Mutating a minibinder against MTH_862

The target is MTH_862, an uncharacterized protein from Methanothermobacter thermautotrophicus: MEKLKEFRGIKEHLGVFREAVKDAERIGFAGVPGVCTPFAQLFAYAVRDKDNIFIPNTDFSKARKLEVTEYGVELGEISPGNVDVLVLLGGLSMPGIGSDIEDVKKLVEDALEEGGELMGLCYMDMFARAGWYELLDFDCVINADIDGYVLRG

The starting binder has 65 residues: QSVYELAKEVFIDDPDAKEINKAIYILFMMMPTEEDIEEFEKLLASGLSKKEIRKKYLDWLTSDN

Predicted structure:
């Protein structure tokens, strides 16, 4: 994986995602329910002009629409359908709560349109730490880290 | 009261806050820029309800500008 660009802050984080998927029509967000759901909702809101679904873990048959409401995004009806971008949320790679890599590979095969893009959206290098860069053919990963500094008074 | 304590009140503690607001709160604690913080402070000073603040901040975060 080659670093394409850097970003800072919340607004720019969402902006980088919006640019990365600008040509997509239908986006699937796969993640751990509860843990990942709020992030799927936030990023789906950033691209609310598109058809967005949430895939609980790797269970594509249980995918639900991410529907814009008056004050946010809610999970709607069951809507499994192929996507032209599949976004894997970093929680999927967490030991004990995530998914087996073979189940993730099957999800990619089942959900992603031919010629579609596989993306990662994670924090603190979670996919790199799990070794998933070697196991999956990511087209793009958006990763955010925490930088630190020391102040002296 | 710090801006971070006020963010918790608006995005987490308010019983009307929605699940999407948890992500905003976590990101506000982890990786805000000065601009991200200043916009929230501006909304806090405006006299808006917590509900209006959450909506306007979400829209600002997801806008092209």
């Amino acid at each position: 994986m080659e670093k394409l660009k850097e970003f800072r802050g919340i607004k720019e984080h969402l902006g980088v995602f919006r640019e990365a998927v600008k040509d997509a029509e239908r986006i699937g967000f796969a993640g751990v329910p509860g843990v990942c759901t709020p992030f799927a909702q936030l990023f789906a809101y950033a691209v609310r002009d598109k058809d967005n679904i949430f895939i609980p873990n790797t269970d594509f048959s249980k995918a639900r629409k991410l529907e814009v409401t008056e004050y946010g995004v809610e999970l709607g009806e069951i809507s499994p359908g192929n996507v032209d971008v599949l976004v894997l949320l970093g929680g999927l790679s967490m030991p004990g709560i995530g998914s087996d890599i073979e189940d993730v590979k099957k999800l990619v095969e089942d959900a992603l349109e031919e010629g579609g893009e596989l993306m990662g959206l994670c924090y603190m290098d979670m996919f790199a730490r799990a070794g998933w860069y070697e196991l999956l053919d990511f087209d793009c990963v958006i990763n955010a880290d925490i930088d630190g500094y020391v102040l002296r008074g | 009261q710090s801006v971070y304590e006020l963010a918790k009140e608006v995005f987490i503690d308010d019983p009307d806050a929605k699940e999407i607001n948890k992500a905003i709160y976590i990101l506000f604690m982890m990786m805000p820029t000065e601009e991200d913080i200043e916009e929230f402070e501006k909304l806090l000073a405006s006299g808006l309800s917590k509900k209006e603040i959450r909506k306007k901040y979400l829209d600002w975060l997801t806008s092209d500008n």

The binder's second helix lies across a mostly hydrophobic target patch formed by Ile10, Pro38, Phe39 and Leu42. Its third helix meets the target backbone at Ile10 and Lys11, while its fourth helix and tail reach target Lys11, Arg18, Tyr45 and Tyr71. All structures and binding effects here are computed, not measured. Every mutation is in the binder, and each round starts from the best design so far.

Round 1. What's the binding verdict on Lys18→Met/Asn21→Asp/Asp36→Glu?

Prediction: favorable, with stronger binding, so all three are carried forward. Binder Glu36 keeps aspartate's hydrogen bonds to the backbone of target Ile10 and Lys11 and adds packing against Gly9. Binder Met18 rests on target Glu74, which lysine only grazed, while position 21 has no steady contact. Glutamate's extra reach may help, but no mutation can be credited alone.

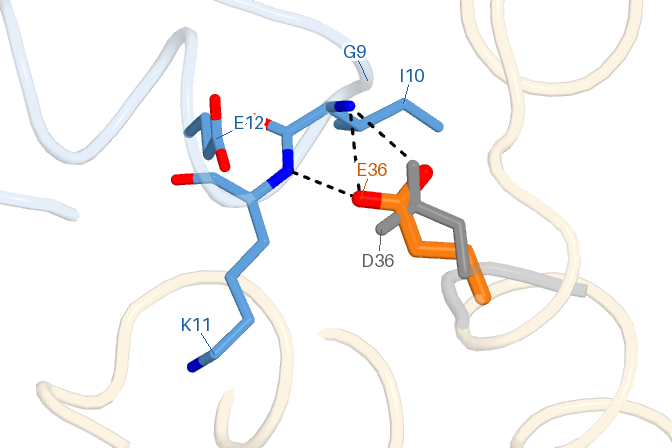
Asp36→Glu beside target Gly9, Ile10 and Lys11, with the old side chain gray, the new one orange and target residues blue. These views use one predicted model apiece and draw its polar contacts as dashes; the discussion ignores those that don't recur across predictions.

Round 2. True or false: Ile20→Tyr/Ile26→Phe/Leu61→Trp would outperform the best design so far.

Prediction: false, it would bind far more weakly. Binder Ile20 ordinarily sits against target Gln41, Leu42 and Val73, with positions 26 and 61 on target Phe39 and Ile10. Three aromatic replacements may overcrowd these sites, though the model finds no reliable arrangement to inspect.

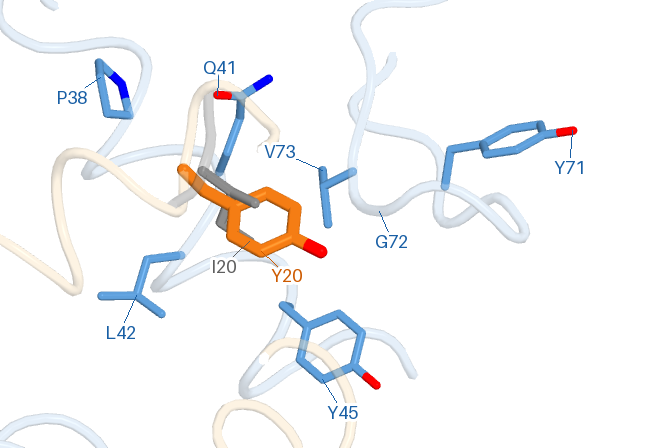
Ile20→Tyr among target Gln41, Leu42 and Val73.

Round 3. Should I worry that Ile20→Trp/Asp64→Gln/Asn65→Asp might wreck binding?

Prediction: yes, binding worsens greatly. Binder Trp20 leaves target Leu42 and spreads along Tyr71 to Glu74, while binder Glu19 loses target Thr37 and Pro38, suggesting a displaced helix. The tail trades its salt bridge to target Arg18 for one between binder Asp65 and target Lys11.

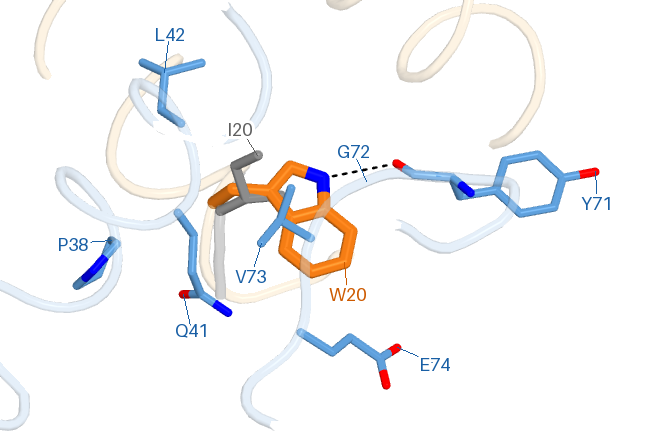
Ile20→Trp with target Gln41, Leu42 and Tyr71 to Glu74.

Round 4. What's the verdict on Leu27→Phe/Lys55→His/Trp60→Gln?

Prediction: unfavorable, with much weaker binding. Binder Phe27 adds target His13, Leu42 and Phe43 to leucine's contacts, but binder Met31 loses target Gly9 and His13. Positions 55 and 60 also give up hydrogen bonds to target Tyr45 and Lys11. The larger ring may gain its contacts at its neighbors' expense.

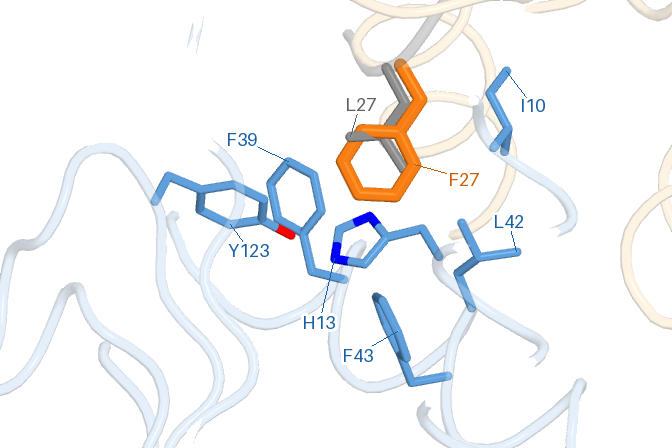
Leu27→Phe among target Ile10, His13, Phe39 and Tyr123.

Round 5. True or false: Gln1→Met/Glu9→Leu/Glu52→Gln would beat the best design so far.

Prediction: true, by a slight margin, and all three are kept. None of these positions steadily touches the target before or after. Binder Met31 gains contact with target Phe7, but the contacts offer no clear explanation.

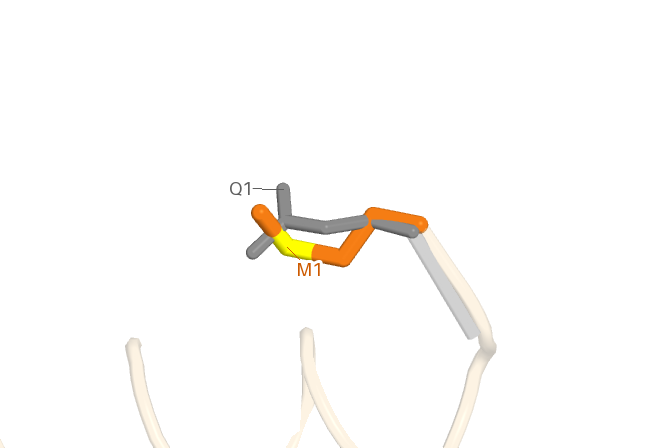
Gln1→Met, with no target residue near enough to draw.

Round 6. Is Met18→Lys/Ala23→Phe/Ile26→Trp cause for worry?

Prediction: yes, binding falls sharply. Binder Phe23 keeps alanine's contacts with target Pro38, Phe39 and Leu42 and adds Tyr123. However, binder Trp26 loses target Phe39, binder Glu19 loses its packing, and position 18 shifts from target Glu74 to Tyr71. Added bulk plausibly stops the helix from lying close.

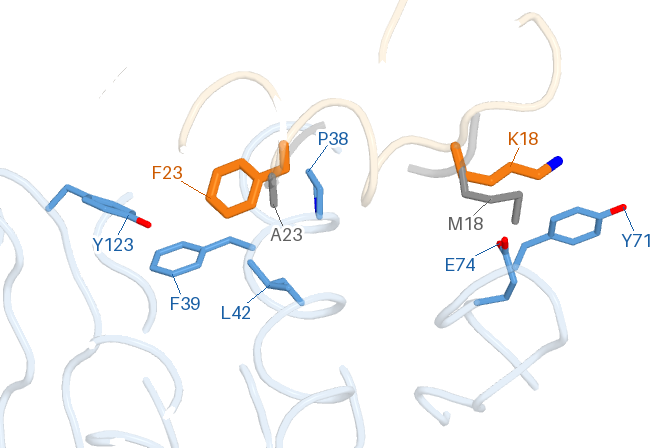
Ala23→Phe and Met18→Lys with target Pro38, Phe39, Leu42 and Tyr71.

Round 7. What's the binding verdict on Lys8→Arg?

Prediction: indifferent, with no real change, so lysine stays. The swap preserves a positive charge on the first helix, where neither side chain has a steady target contact.

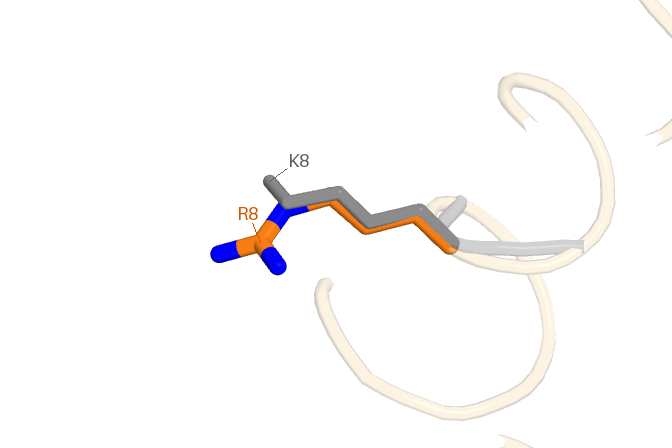
Lys8→Arg, with no target residue within drawing range.

Round 8. True or false: Met18→Ser/Glu36→Tyr/Lys55→Trp would bind better than the best design so far.

Prediction: false, it would do far worse, and no dependable complex emerges. The replaced residues supply packing on target Glu74 and hydrogen bonds to target Ile10, Lys11 and Tyr45. Disturbing these separate attachments together may be too much.

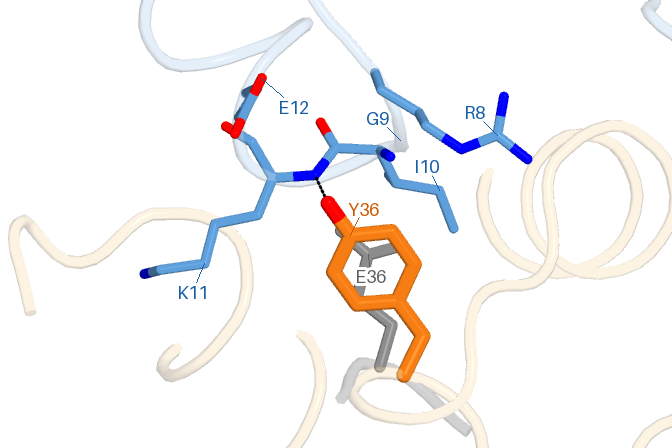
Glu36→Tyr beside target Arg8 to Glu12.

Round 9. Should I fear for binding with Ile20→Arg/Trp60→Asp/Ser63→Glu?

Prediction: yes, it weakens greatly. Binder Arg20 gains a hydrogen bond to the backbone of target Tyr71 but loses Val73, and binder Glu19 loses its packing. At target Lys11, position 60 stops packing and position 63 stops hydrogen bonding. Nearby negative charges apparently cannot make up for the lost fit.

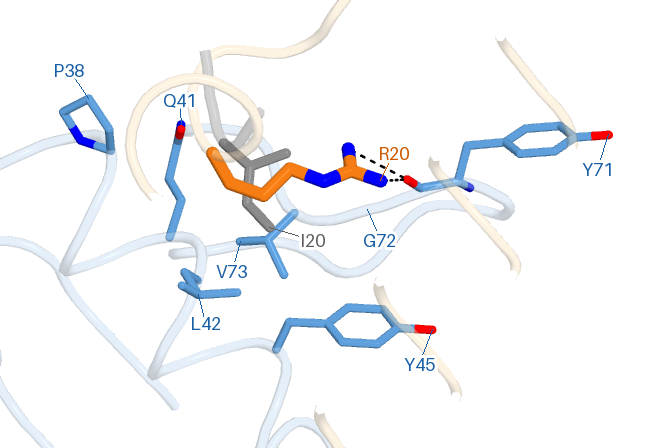
Ile20→Arg among target Gln41, Leu42, Tyr71 and Val73.

Round 10. What's the verdict on Glu36→Lys/Leu61→Trp/Asn65→Lys?

Prediction: unfavorable, with far weaker binding and an uncertain placement. Lysine at 36 cannot accept backbone hydrogen bonds as glutamate does, and tryptophan at 61 may crowd target Ile10 and Lys11. Both new lysines could also repel target Lys11.

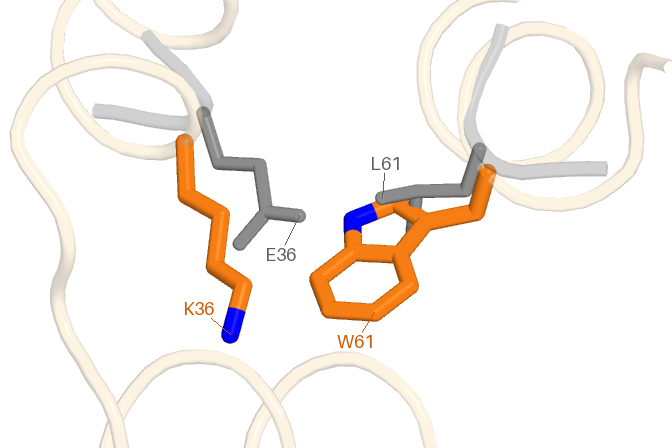
Glu36→Lys and Leu61→Trp, with the old binder laid onto the new pose and no target residue near enough to draw.

Round 11. True or false: Lys55→Met would outperform the best design so far.

Prediction: false, the two would roughly tie, and lysine stays. Methionine loses the hydrogen bond to target Tyr45 but packs against Tyr71 and Gly72, while binder Lys51 gains a salt bridge to target Glu70. That hydrogen bond therefore seems replaceable.

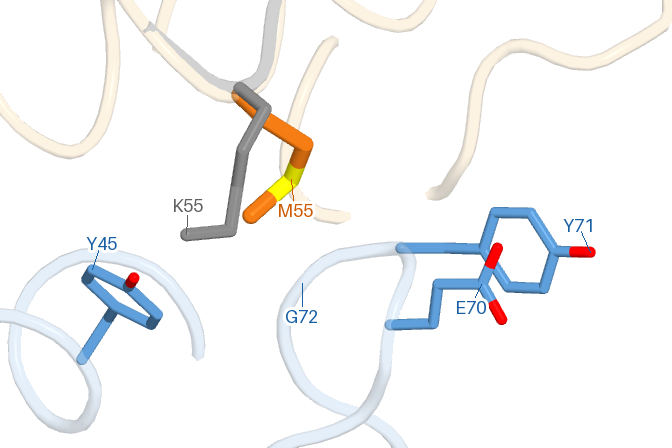
Lys55→Met near target Tyr45, Glu70, Tyr71 and Gly72.

Round 12. Should I worry about Phe28→Asp/Lys55→Asp/Leu58→Arg?

Prediction: yes, binding is much worse, with no trustworthy pose. The original side chains lie against target Ile10, Tyr71 and Tyr45, respectively. Charged groups are costly to bury, so the replacements may disrupt this packing or the binder's own fold.

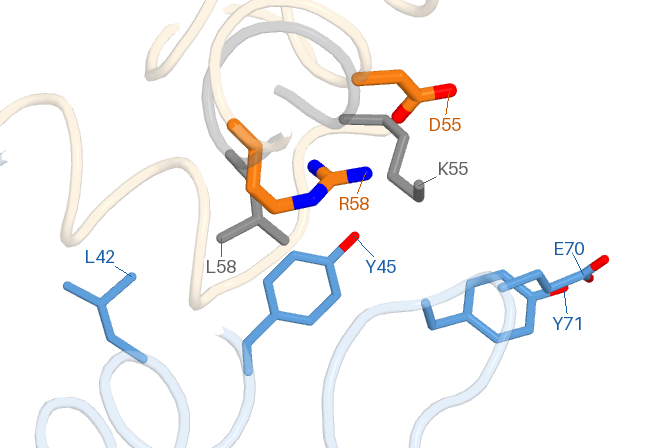
Leu58→Arg and Lys55→Asp with target Leu42, Tyr45, Glu70 and Tyr71.

Round 13. What's the binding verdict on Met1→Gln?

Prediction: favorable, with stronger binding, so the original glutamine returns and is kept. Neither residue steadily contacts the target. Binder Met31 gains target Ile10, and binder Ser63 gains a backbone hydrogen bond to target Arg18, but how position 1 would cause this is unexplained.

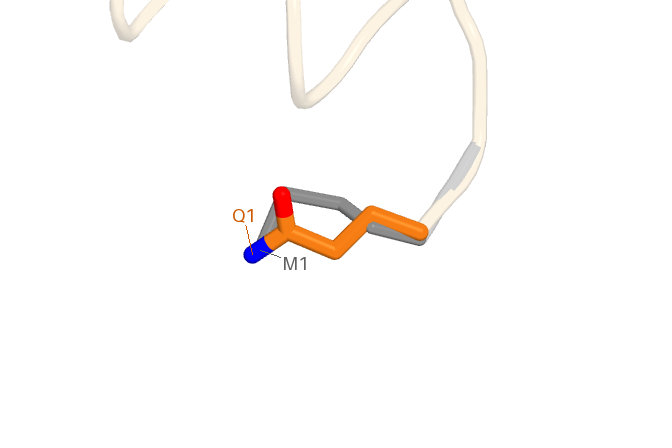
Met1→Gln, with no target residue close enough to show.

Round 14. True or false: Gln1→Glu/Leu9→Lys/Met18→Leu would beat the best design so far.

Prediction: false, they would be about level, so nothing is adopted. Positions 1 and 9 remain off the interface. Binder Leu18 keeps target Tyr71 but loses Glu74, suggesting some tolerance at this edge.

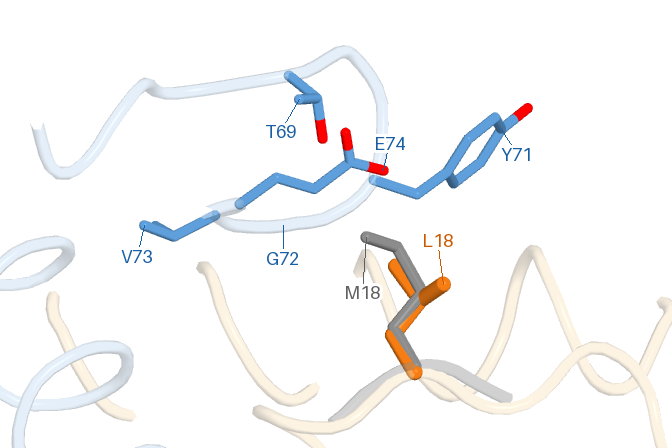
Met18→Leu beside target Tyr71 and Glu74.

Round 15. Might Leu9→Asp/Ala17→Ser/Met31→Glu wreck binding?

Prediction: no, it seems to leave binding alone, and it is not carried forward. Positions 9 and 17 have no steady contacts. Binder Glu31 gives up methionine's packing on target Gly9, Ile10, His13 and Ala144 and sits near the like-charged Asp147. The contacts do not explain why this costs so little.

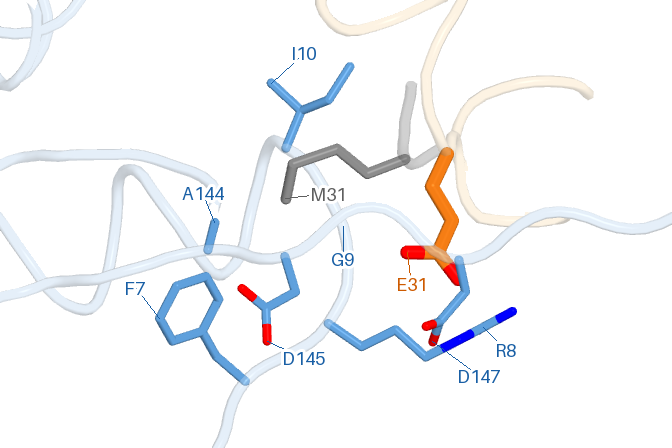
Met31→Glu near target Gly9, Ile10, Ala144 and Asp147.

Round 16. What's the verdict on Ile26→Tyr/Met31→Tyr/Glu36→Asp?

Prediction: unfavorable, with much weaker binding. Binder Tyr26 still touches target Phe39, and binder Tyr31 gains hydrogen bonds to target His13 and Tyr123 while losing Ala144. The shorter acid at 36 loses target Gly9 and the backbone bond to Lys11. Reduced reach, aromatic bulk or both may be responsible.

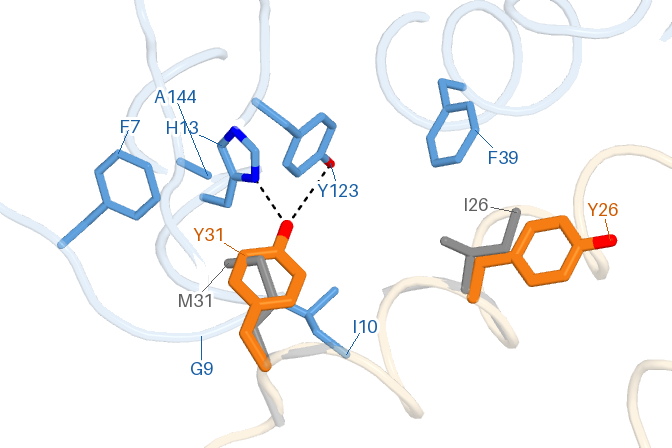
Met31→Tyr and Ile26→Tyr with target His13, Phe39 and Tyr123.

Round 17. True or false: Lys8→Arg, now with binder Gln1 restored, would outperform the best design so far.

Prediction: false, it would tie again, and lysine stays. Position 8 still lacks a steady contact. Binder Tyr4 gains a hydrogen bond to target Tyr149, while binder Ser63 loses one to target Arg18.

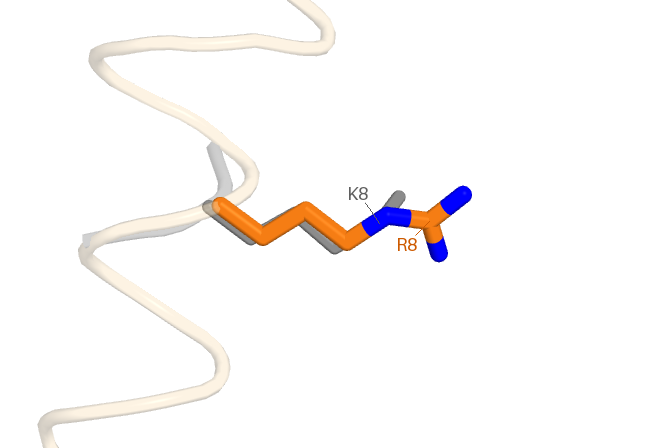
Lys8→Arg, with no target residue near enough to appear.

Round 18. Should I be concerned about Thr33→Trp/Leu61→Tyr/Ser63→Gln?

Prediction: yes, binding drops steeply, and the binder cannot be placed reliably. Binder Thr33 only brushes target Arg8 and Gly9, whereas binder Leu61 fits against target Ile10 and Lys11, and binder Ser63 hydrogen bonds to that lysine. Larger residues may spoil this fit. Every aromatic tried at 61 accompanies a large predicted loss, though never as a lone mutation.

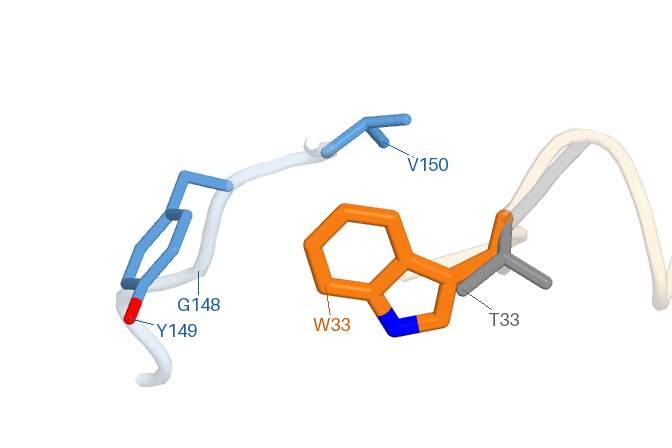
Thr33→Trp near target Gly148, Tyr149 and Val150, with the old binder laid onto the new pose.

The best design overall comes from round 13 and carries Glu9→Leu/Lys18→Met/Asn21→Asp/Asp36→Glu/Glu52→Gln. Its interface is confidently modelled, and it is predicted to bind far better than the start.

Its sequence is: QSVYELAKLVFIDDPDAMEIDKAIYILFMMMPTEEEIEEFEKLLASGLSKKQIRKKYLDWLTSDN

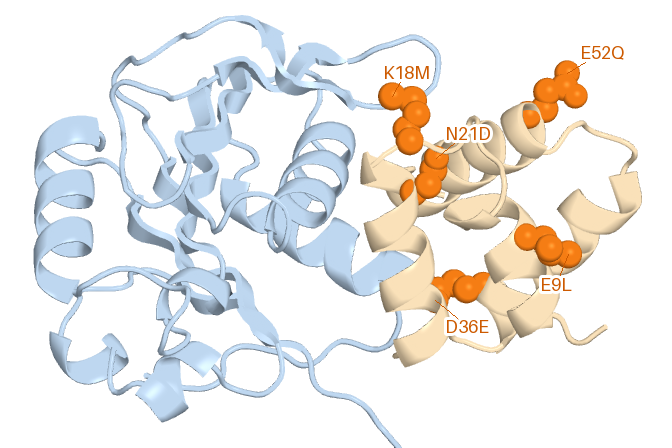
The whole final complex, with the target pale blue, the binder pale orange and side chains that differ from the start as orange spheres.

The predictions favor compact hydrophobic side chains along the binder's second helix: Ile20, Ala23, Ile24, Ile26 and Leu27, covering the patch around target Phe39 and Leu42. They favor glutamate at 36, whose carboxylate reaches the backbone of target Ile10 and Lys11. They also favor keeping binder Leu58 against target Tyr45, binder Trp60, Leu61 and Ser63 around target Lys11, and binder Asp64 paired with target Arg18.

Binder positions 8, 9, 18 and 31 appear more forgiving, and 55 accepts methionine. The predictions disfavor aromatic enlargement on the second helix or at 61, new charges at 20, 28, 58 or 60, and losing the acid at 36. These warnings all come from combined mutations, so each position's share remains uncertain.